The target is cobalamin biosynthesis protein CbiX from Sulfurovum.

Target sequence: MQHKALIIIAHGSRNEKSNTEVRELVQQVKALLGSDFSLVTSAFLEFAYPSLEASILACIQAGKKEIVILPYFLASGNHVTRDIPEIIEKMQKEHTEVTLELKKHLGSASGMASLLKSMV

Starting minibinder sequence: SEERFESASLEEYLRYLRVLAERSDDSDLRELARALIAEMFEERRRLRAAGEDGPEAREALREMLRSGLRQLLIEFGIDFDDLLRAAQ

Folding the sequences together gives this model.
């Protein structure tokens, strides 16, 4: 279905070059995903924009029926285990006509150890 | 140019975002631009309610729009000089 969006959510940084690196990575991810997602975009918890809530609302207003949220975090701190899930639970209750799917954070990926090995 | 983009005023960023929200052929871009504008006005209301309505609050709102507009330019492959011309 072409009404599917991916939001990659990062912490955000006062260093705008860091935020730009995330946005450019997200564009590379979009190029790899092909036609399965009609929108692939970034959101930030702090210091950069849009916020996660604003990004979800924009996707809903754009007619997306399935919105996948992928936390761009290496470790499962409070943002991963509490803050992001609470935002999604709130938004899901407010928008029962769409599906918000929270994925496990990047650092939990099964290929992470192999990736690190390849970098040394 | 990067320097022109970085130095725009709050009103200029808002004007650029309104062009995207109202004139883009891409509905995703229109809705993302609208959402950023809405988020900025919500933050302005919050700042004003807290008594923050001076130069620092204005700069925070400018930085918010700059951050969000940069994302839209990158994600949708928009040439800023083309957007600048469209906003003239």
């Amino acid at each position: 279905m072409q009404h599917k969006a991916l939001i990659i959510i990062a912490h955000g940084s006062r260093n705008e070059k860091s935020n730009t690196e995330v946005r450019e990575l997200v564009q590379q991810v979009k190029a790899l995903l092909g036609s399965d997602f009609s929108l692939v975009t970034s959101a930030f918890l702090e210091f950069a924009y849009p916020s996660l809530e604003a990004s979800i609302l924009a996707c809903i207003q754009a007619g997306k029926k399935e919105i996948v949220i992928l936390p761009y975090f290496l470790a499962s701190g409070n943002h991963v285990t509490r803050d992001i899930p609470e935002i999604i639970e709130k938004m899901q209750k407010e928008h029962t006509e769409v599906t918000l799917e929270l994925k496990k954070h990047l650092g939990s990926a099964s290929g992470m150890a192999s990736l690190l090995k390849s970098m040394v | 140019s990067e320097e022109r983009f970085e130095s725009a005023s709050l009103e200029e960023y808002l004007r650029y975002l309104r062009v995207l929200a109202e004139r883009s052929d891409d509905s995703d871009l229109r809705e993302l631009a609208r959402a950023l504008i809405a988020e900025m006005f919500e933050e302005r209301r919050r700042l004003r309610a807290a008594g923050e309505d001076g130069p620092e609050a204005r700069e925070a709102l400018r930085e918010m729009l700059r951050s969000g507009l940069r994302q839209l330019l990158i994600e949708f492959g928009i040439d800023f000089d083309d957007l600048l011309r469209a906003a003239q």

Every structure and binding effect described here is a computed prediction, and none has been measured.

Round 1. In the starting binder, Glu31 rests against the target's Gln61 and Ala62, Ser67 hydrogen-bonds to its Arg23 and Tyr49 backbone, and Glu75 to its Gln27, Thr41 and Ser42. What does E31F/S67H/E75Y do?

Prediction: The variant ranks far worse than the start, and no reliable binding arrangement emerges. Three rings may be too bulky to stand in for these polar side chains, though no single replacement can be blamed. The start is retained.

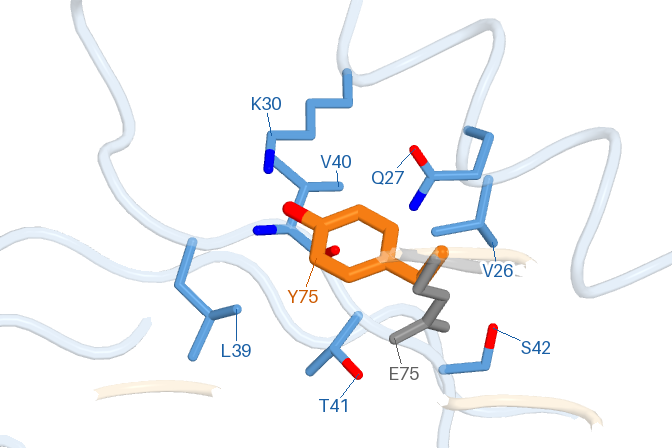
E75Y laid onto the earlier pose, with the old side chain gray, the new one orange, and target residues, including Gln27, Thr41 and Ser42, blue. Throughout, dashed lines are the polar contacts of just the one model drawn; some don't hold up in repeat predictions, and the text doesn't count them.

Round 2. Binder Asp28, in helix 3, touches target Leu39 and forms a salt bridge with target Lys64. How does D28I compare with the start?

Prediction: It is predicted to bind much more weakly and is dropped. Isoleucine touches target Leu39 and Ala62 but cannot form the salt bridge, the likely cost. Binder Leu36 gains target Tyr49, while binder Leu32 and Ala35 lose target Leu39 and Ala58, respectively.

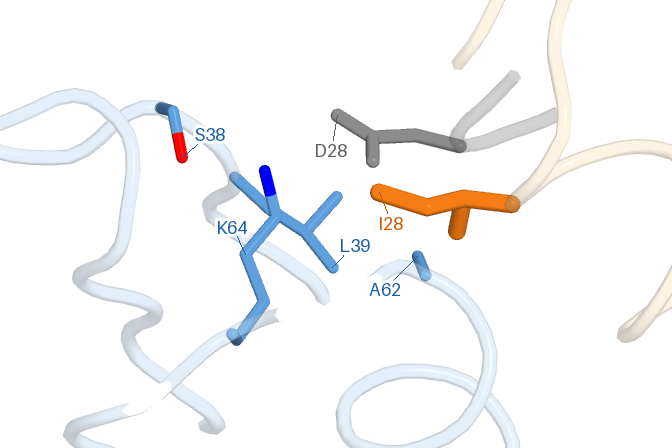
D28I beside target Ser38, Leu39, Ala62 and Lys64.

Round 3. Met64, in the binder's helix 4, lies against target Tyr49. What follows from M64L?

Prediction: This replacement ranks better, giving a new best design so far. Leucine touches the same tyrosine, so the contacts alone do not explain the gain. Its less flexible side chain may settle against the ring more easily in this setting.

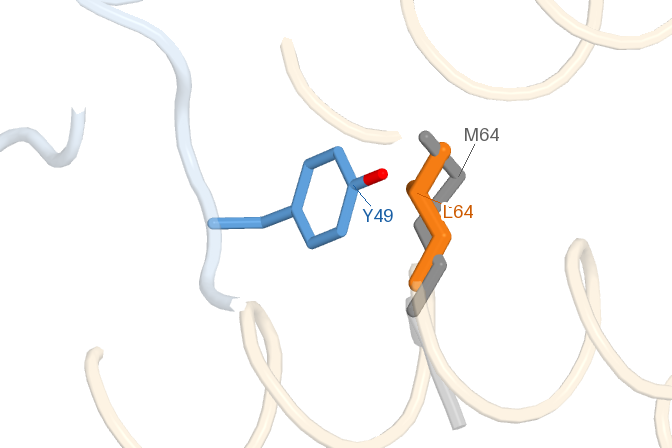
M64L next to target Tyr49.

Round 4. Binder Ser27, in helix 3, has no lasting contact with the target. Does S27P matter?

Prediction: It is expected to hurt, and serine stays. Proline also makes no lasting contact, yet binder Glu75 loses its packing against target Gln27. Proline restricts the backbone and could shift how the helices sit.

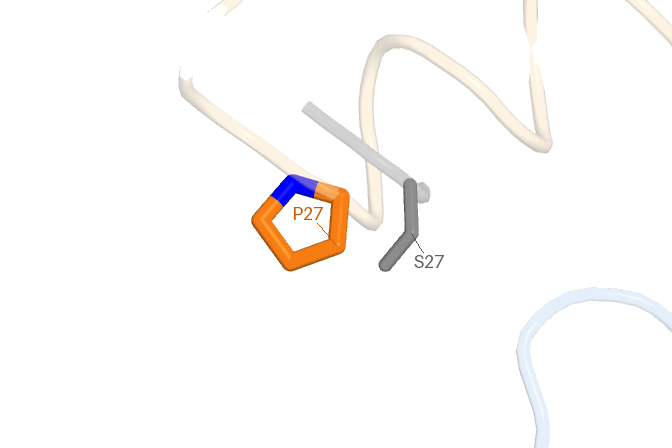
S27P, with no target residue near enough to draw.

Round 5. Binder Gln71, in helix 4, hydrogen-bonds to the target's Arg23, Thr41 and Ser42 backbone. How does Q71Y fare?

Prediction: It ranks far worse than the best design so far and is discarded. The binder can no longer be placed with confidence. A rigid aromatic ring probably cannot fit this polar site or reproduce glutamine's hydrogen bonds.

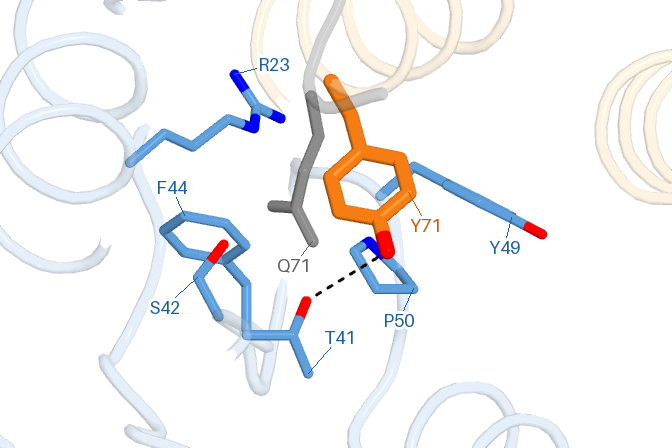
Q71Y among target Arg23, Thr41, Ser42, Phe44, Tyr49 and Pro50.

Round 6. Binder Ala35, in helix 3, meets Ala58 on a target helix. What is the effect of A35Q?

Prediction: The replacement is predicted to be strongly deleterious, so alanine remains. Glutamine reaches target Ala54 as well as Ala58, but extra contact need not mean a better fit. A long polar side chain likely suits this close, nonpolar patch poorly.

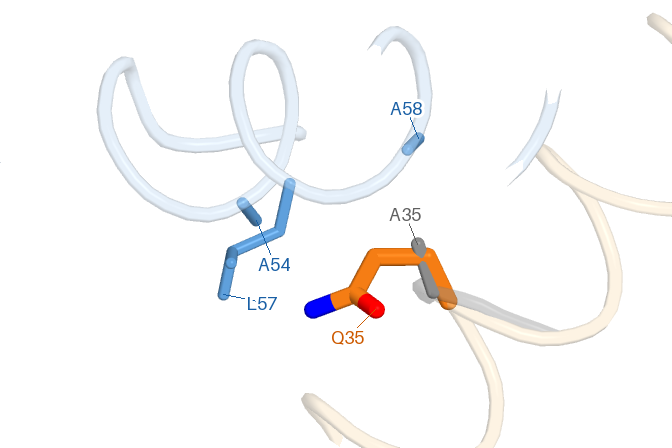
A35Q facing target Ala54, Leu57 and Ala58.

Round 7. Binder Ala35 touches target Ala58, binder Leu64 touches target Tyr49, and binder Glu75 contacts target Gln27 and hydrogen-bonds to target Thr41. Where does A35I/L64S/E75H rank?

Prediction: It ranks far worse, with no dependable model of the complex, and is set aside. Crowding at 35, less nonpolar surface at 64 and loss of the carboxylate at 75 could each contribute.

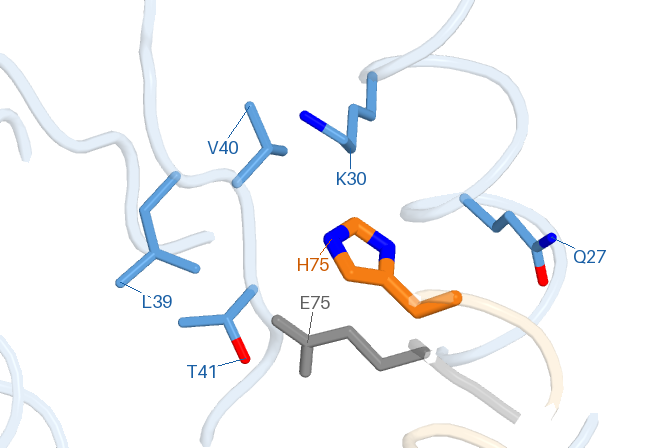
E75H near target Gln27, Lys30, Leu39, Val40 and Thr41.

Round 8. Gly68, in the binder's helix 4, only grazes target Tyr49. What happens with G68I?

Prediction: Binding is predicted to be much weaker, and glycine is kept. The variant's position on the target is uncertain. Having no side chain here may be what lets helix 4 approach the target's Tyr49 loop.

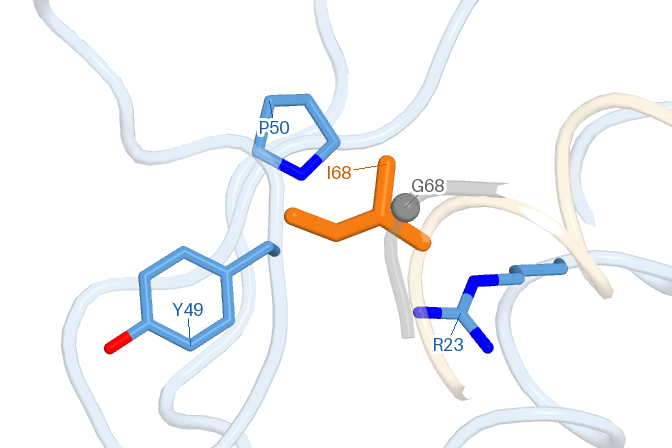
G68I overlaid on the earlier pose, with target Arg23, Tyr49 and Pro50.

Round 9. Binder Leu32 sits against target Leu39 and Ala58, and binder Ile74 against target Arg23. Binder Glu39 touches the target's Tyr49 and Ala54 and hydrogen-bonds to its Ser51. What about L32A/E39Q/I74E?

Prediction: The combination is expected to hurt greatly and is not adopted. No trustworthy placement results. It trims one hydrophobic side chain, puts a charge in place of another and neutralizes a hydrogen-bond acceptor, any of which might be responsible.

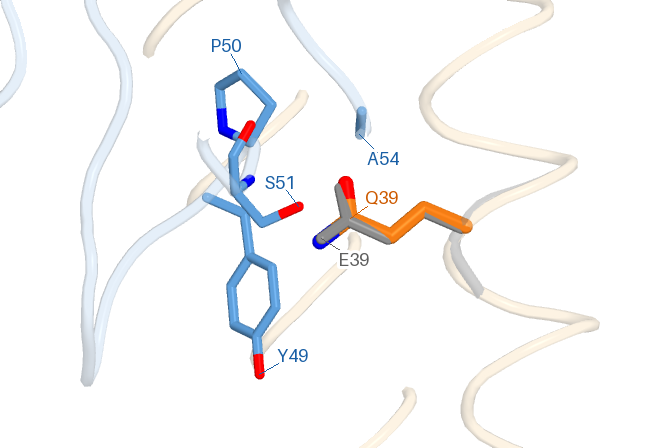
E39Q overlaid on the earlier pose, with target Tyr49, Pro50, Ser51 and Ala54.

Round 10. Binder Leu36, in helix 3, makes only marginal contact with target Tyr49. Does L36I change the ranking?

Prediction: It ranks better and joins M64L in the best design so far. Isoleucine merely brushes target Pro50, but binder Glu31 gains target Ala58, binder Ala35 gains target Ala54, and binder Arg70 forms a salt bridge with target Glu16. The benefit may come from a small reseating of the helices.

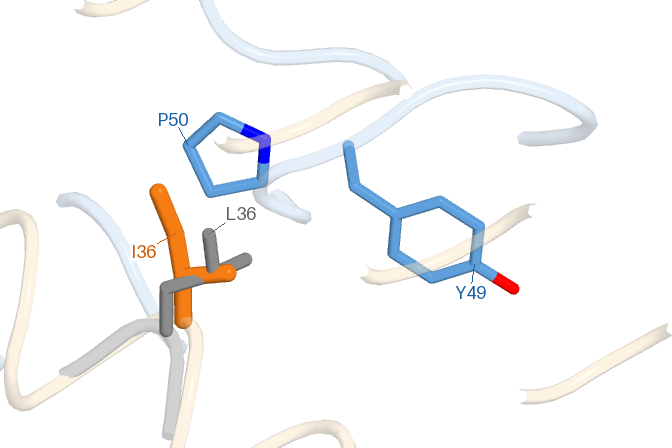
L36I beside target Tyr49 and Pro50.

Round 11. Binder Leu64 touches target Tyr49, while binder Gln71 hydrogen-bonds to the target's Arg23, Thr41 and Ser42 and touches its Pro50. Binder Leu84, in helix 5, has no persistent target contact. What does L64M/Q71T/L84R do?

Prediction: The variant is predicted to bind more tightly, and all three replacements are carried forward. Binder Thr71 keeps target Arg23 and Pro50 and now hydrogen-bonds to the target's Tyr49 backbone. Binder Met64 still touches that tyrosine, and Arg84 finds no steady partner. The binder's Ile36 now packs against target Pro50, and its Arg70 and Glu75 against target Arg23. The shorter threonine may allow a closer fit, but its contribution is not isolated.

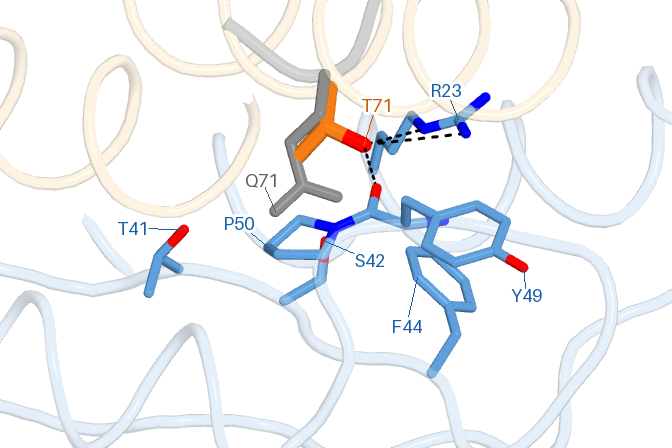
Q71T among target Arg23, Thr41, Ser42, Phe44, Tyr49 and Pro50.

Round 12. Binder Glu39 lies against the target's Tyr49 and Ala54 and hydrogen-bonds to both the side chain and backbone of its Ser51. How does E39W compare?

Prediction: It ranks far worse, so glutamate stays. Tryptophan covers the same target residues plus Glu53, but the hydrogen bonds vanish and binder Ile36 loses target Pro50. This loop appears to need an acceptor more than added surface.

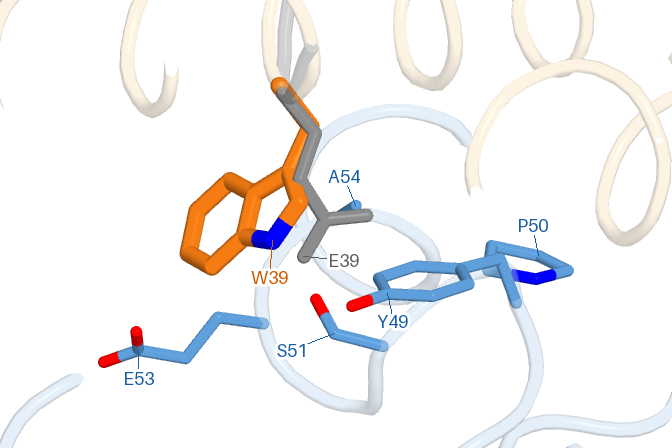
E39W with target Tyr49, Pro50, Ser51, Glu53 and Ala54.

Round 13. Binder Asp28 pairs with target Lys64, binder Leu32 touches target Leu39 and Ala58, and binder Ile74 lies along target Thr20, Arg23 and Glu24. What comes of D28P/L32D/I74T?

Prediction: The set is predicted to be strongly deleterious and is rejected. No convincing complex is modelled. Removing the salt bridge and putting a charge into a hydrophobic patch are plausible causes, though the effects cannot be separated.

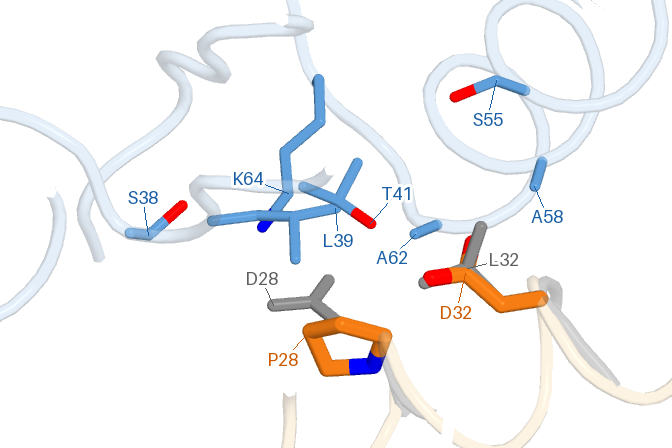
L32D and D28P overlaid on the earlier pose, near target Leu39, Ala58, Ala62 and Lys64.

Round 14. Besides touching target Thr20, Arg23 and Glu24, binder Ile74 hydrogen-bonds through its backbone to target Gln27. What is expected of I74V?

Prediction: It is predicted to be neutral, and isoleucine is retained. Valine loses target Thr20 but preserves the rest, suggesting that this one contact adds little.

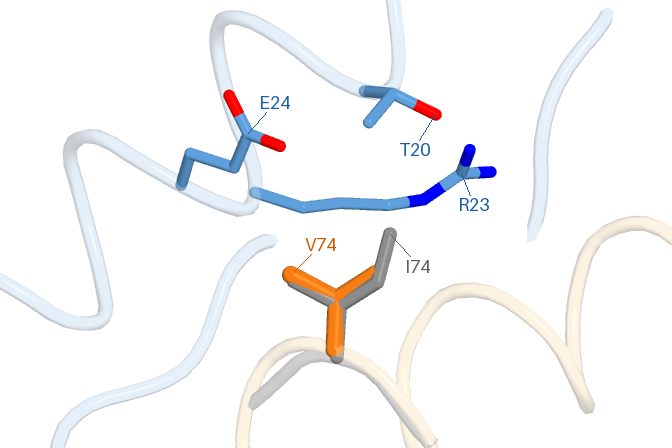
I74V against target Thr20, Arg23 and Glu24.

Round 15. Binder Gly68 and the loop residue Gly77 lightly touch target Tyr49 and Gln27, respectively. Binder Glu75 contacts target Arg23 and Val26 and hydrogen-bonds to target Thr41 and Ser42. How does G68I/E75Q/G77Y fare?

Prediction: It is predicted to bind far more weakly and is not kept. Binder Ile68 meets target Arg23 and Tyr49, binder Gln75 shifts its hydrogen bonds to the target's Gln27 and Val40 backbone, and binder Tyr77 has no stable contact. Binder Met40 and Glu43 reach target Tyr49, but the binder's Leu32, Ala35 and Ser67 lose contacts. Bulk at 68, already costly alone, may displace the binder, and the other replacements may add to the loss.

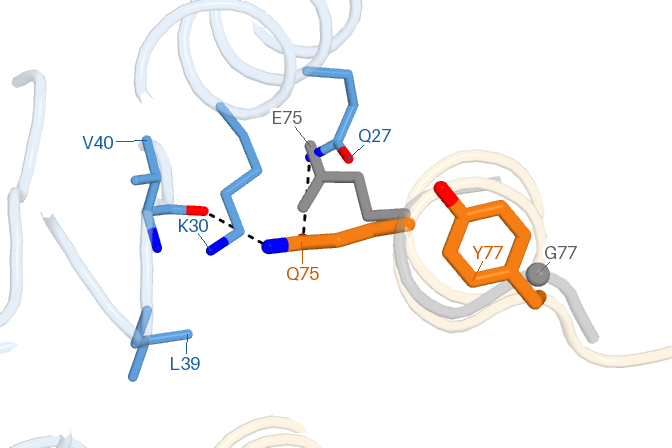
E75Q and G77Y, with the old binder laid onto the new pose, near target Gln27, Lys30, Leu39 and Val40.

Round 16. Binder Glu31 rests on target Ala58, Gln61 and Ala62, binder Glu39 hydrogen-bonds to target Ser51, and binder Met64 touches target Tyr49. What follows from E31I/E39T/M64Y?

Prediction: This ranks far worse, leaving the best design so far unchanged. Binder Ile31 and Tyr64 keep their partners, but Thr39 scarcely reaches target Ala54, and binder Ala35 and Ile36 lose packing. The missing bonds to target Ser51 are a likely cause, as with E39W, although the other replacements may share the blame.

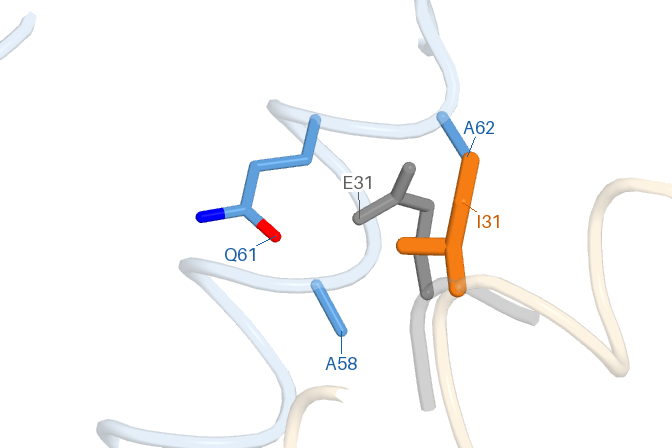
E31I facing target Ala58, Gln61 and Ala62.

Round 17. Binder Ser67 and Thr71 each hydrogen-bond to the target's Arg23 and Tyr49 backbone, while binder Glu31 touches target Ala58, Gln61 and Ala62. What does E31V/S67T/T71Q do?

Prediction: It is expected to hurt severely and is dropped. Binder Val31 keeps its neighbors. Binder Thr67 gains target Glu16 but loses the side-chain bond to target Arg23 and the packing against target Tyr49. Binder Gln71 trades the target's Tyr49 backbone for its Thr41 and Ser42. Binder Leu32 and Ala35 also lose packing, so together the replacements may unseat helix 3.

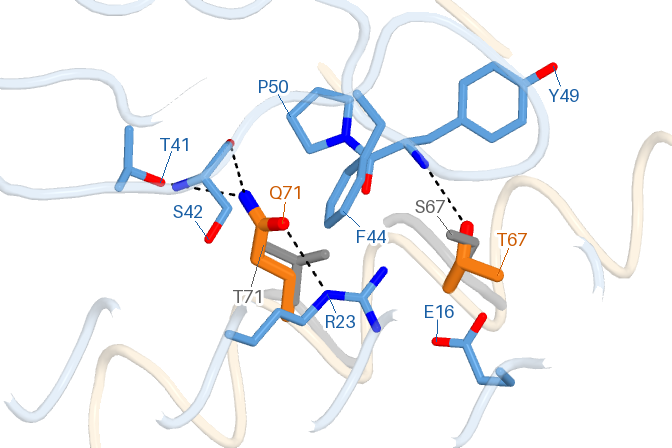
T71Q and S67T with target residues including Glu16, Arg23, Thr41, Ser42 and Tyr49.

Round 18. With binder Glu31 still against target Ala58, Gln61 and Ala62, where does E31A rank?

Prediction: It ranks about the same, and glutamate stays. Alanine loses target Gln61 but touches both target alanines, and binder Arg70 gains contact with target Glu16. Neither length nor charge seems essential at 31.

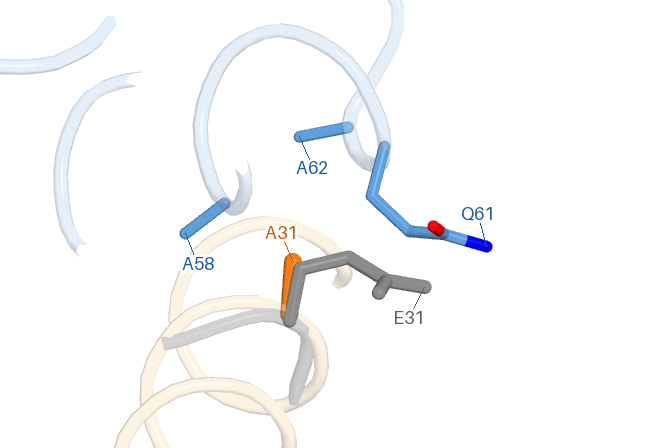
E31A facing target Ala58, Gln61 and Ala62.

Round 19. Binder Glu75 lies against target Arg23 and Val26 and hydrogen-bonds to Thr41 and Ser42 on a target strand. What happens with E75F?

Prediction: The variant is predicted to bind much more weakly and is discarded. Its placement on the target is unresolved. Phenylalanine cannot make the carboxylate's hydrogen bonds, which probably anchor helix 4 to the strand.

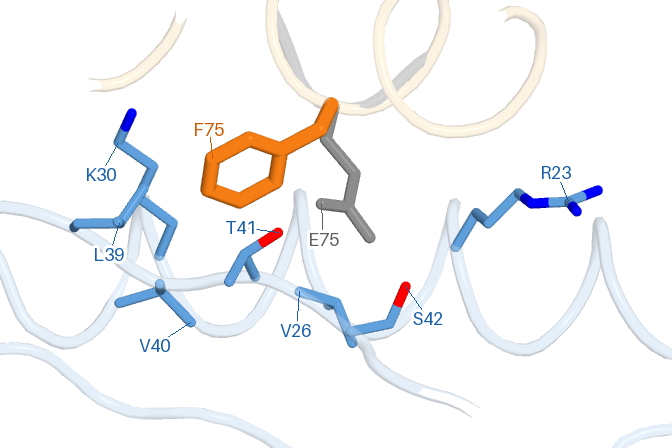
E75F overlaid on the earlier pose, with target residues including Arg23, Val26, Thr41 and Ser42.

The best design overall comes from round 11 and ranks far better than the start, with a confidently predicted interface. It carries L36I/Q71T/L84R, position 64 having returned to methionine.

Final sequence: SEERFESASLEEYLRYLRVLAERSDDSDLRELARAIIAEMFEERRRLRAAGEDGPEAREALREMLRSGLRTLLIEFGIDFDDLRRAAQ

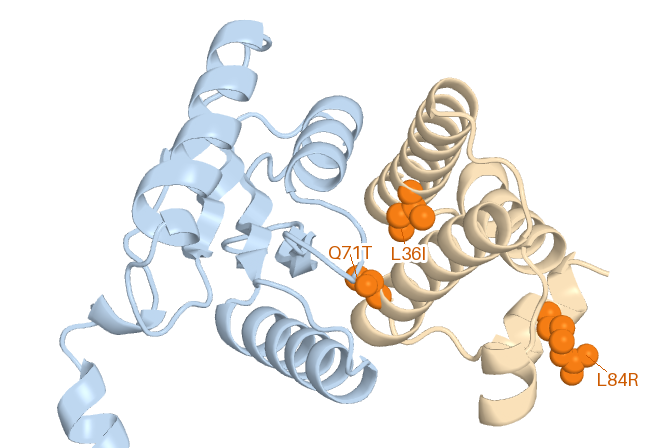
The final complex, with the target pale blue, the binder pale orange and side chains that differ from the start as orange spheres.

The predictions favor a binder whose helices 3 and 4 carry the interface with polar anchors and compact packing. On helix 3, they favor Asp28 opposite target Lys64, and an acceptor with the reach of Glu39 for target Ser51. Between these belong a hydrophobic Leu32 for target Leu39 and Ala58, a small Ala35 for target Ala54 and Ala58, and a branched Ile36 beside target Pro50.

On helix 4, they favor methionine or leucine at 64 against target Tyr49, glycine at 68, and Glu75 for target Thr41 and Ser42. The small hydroxyl side chains of binder Ser67 and Thr71 link the target's Arg23 and Tyr49 backbone, though their support comes from combined replacements. Binder position 31 tolerates alanine and 74 tolerates valine, while Arg84 has no evident interface role.

The predictions disfavor proline at binder position 27, loss of the salt bridge at 28, added bulk at 35 or 68, and aromatic rings in place of the hydrogen-bonding side chains at 39, 71 and 75.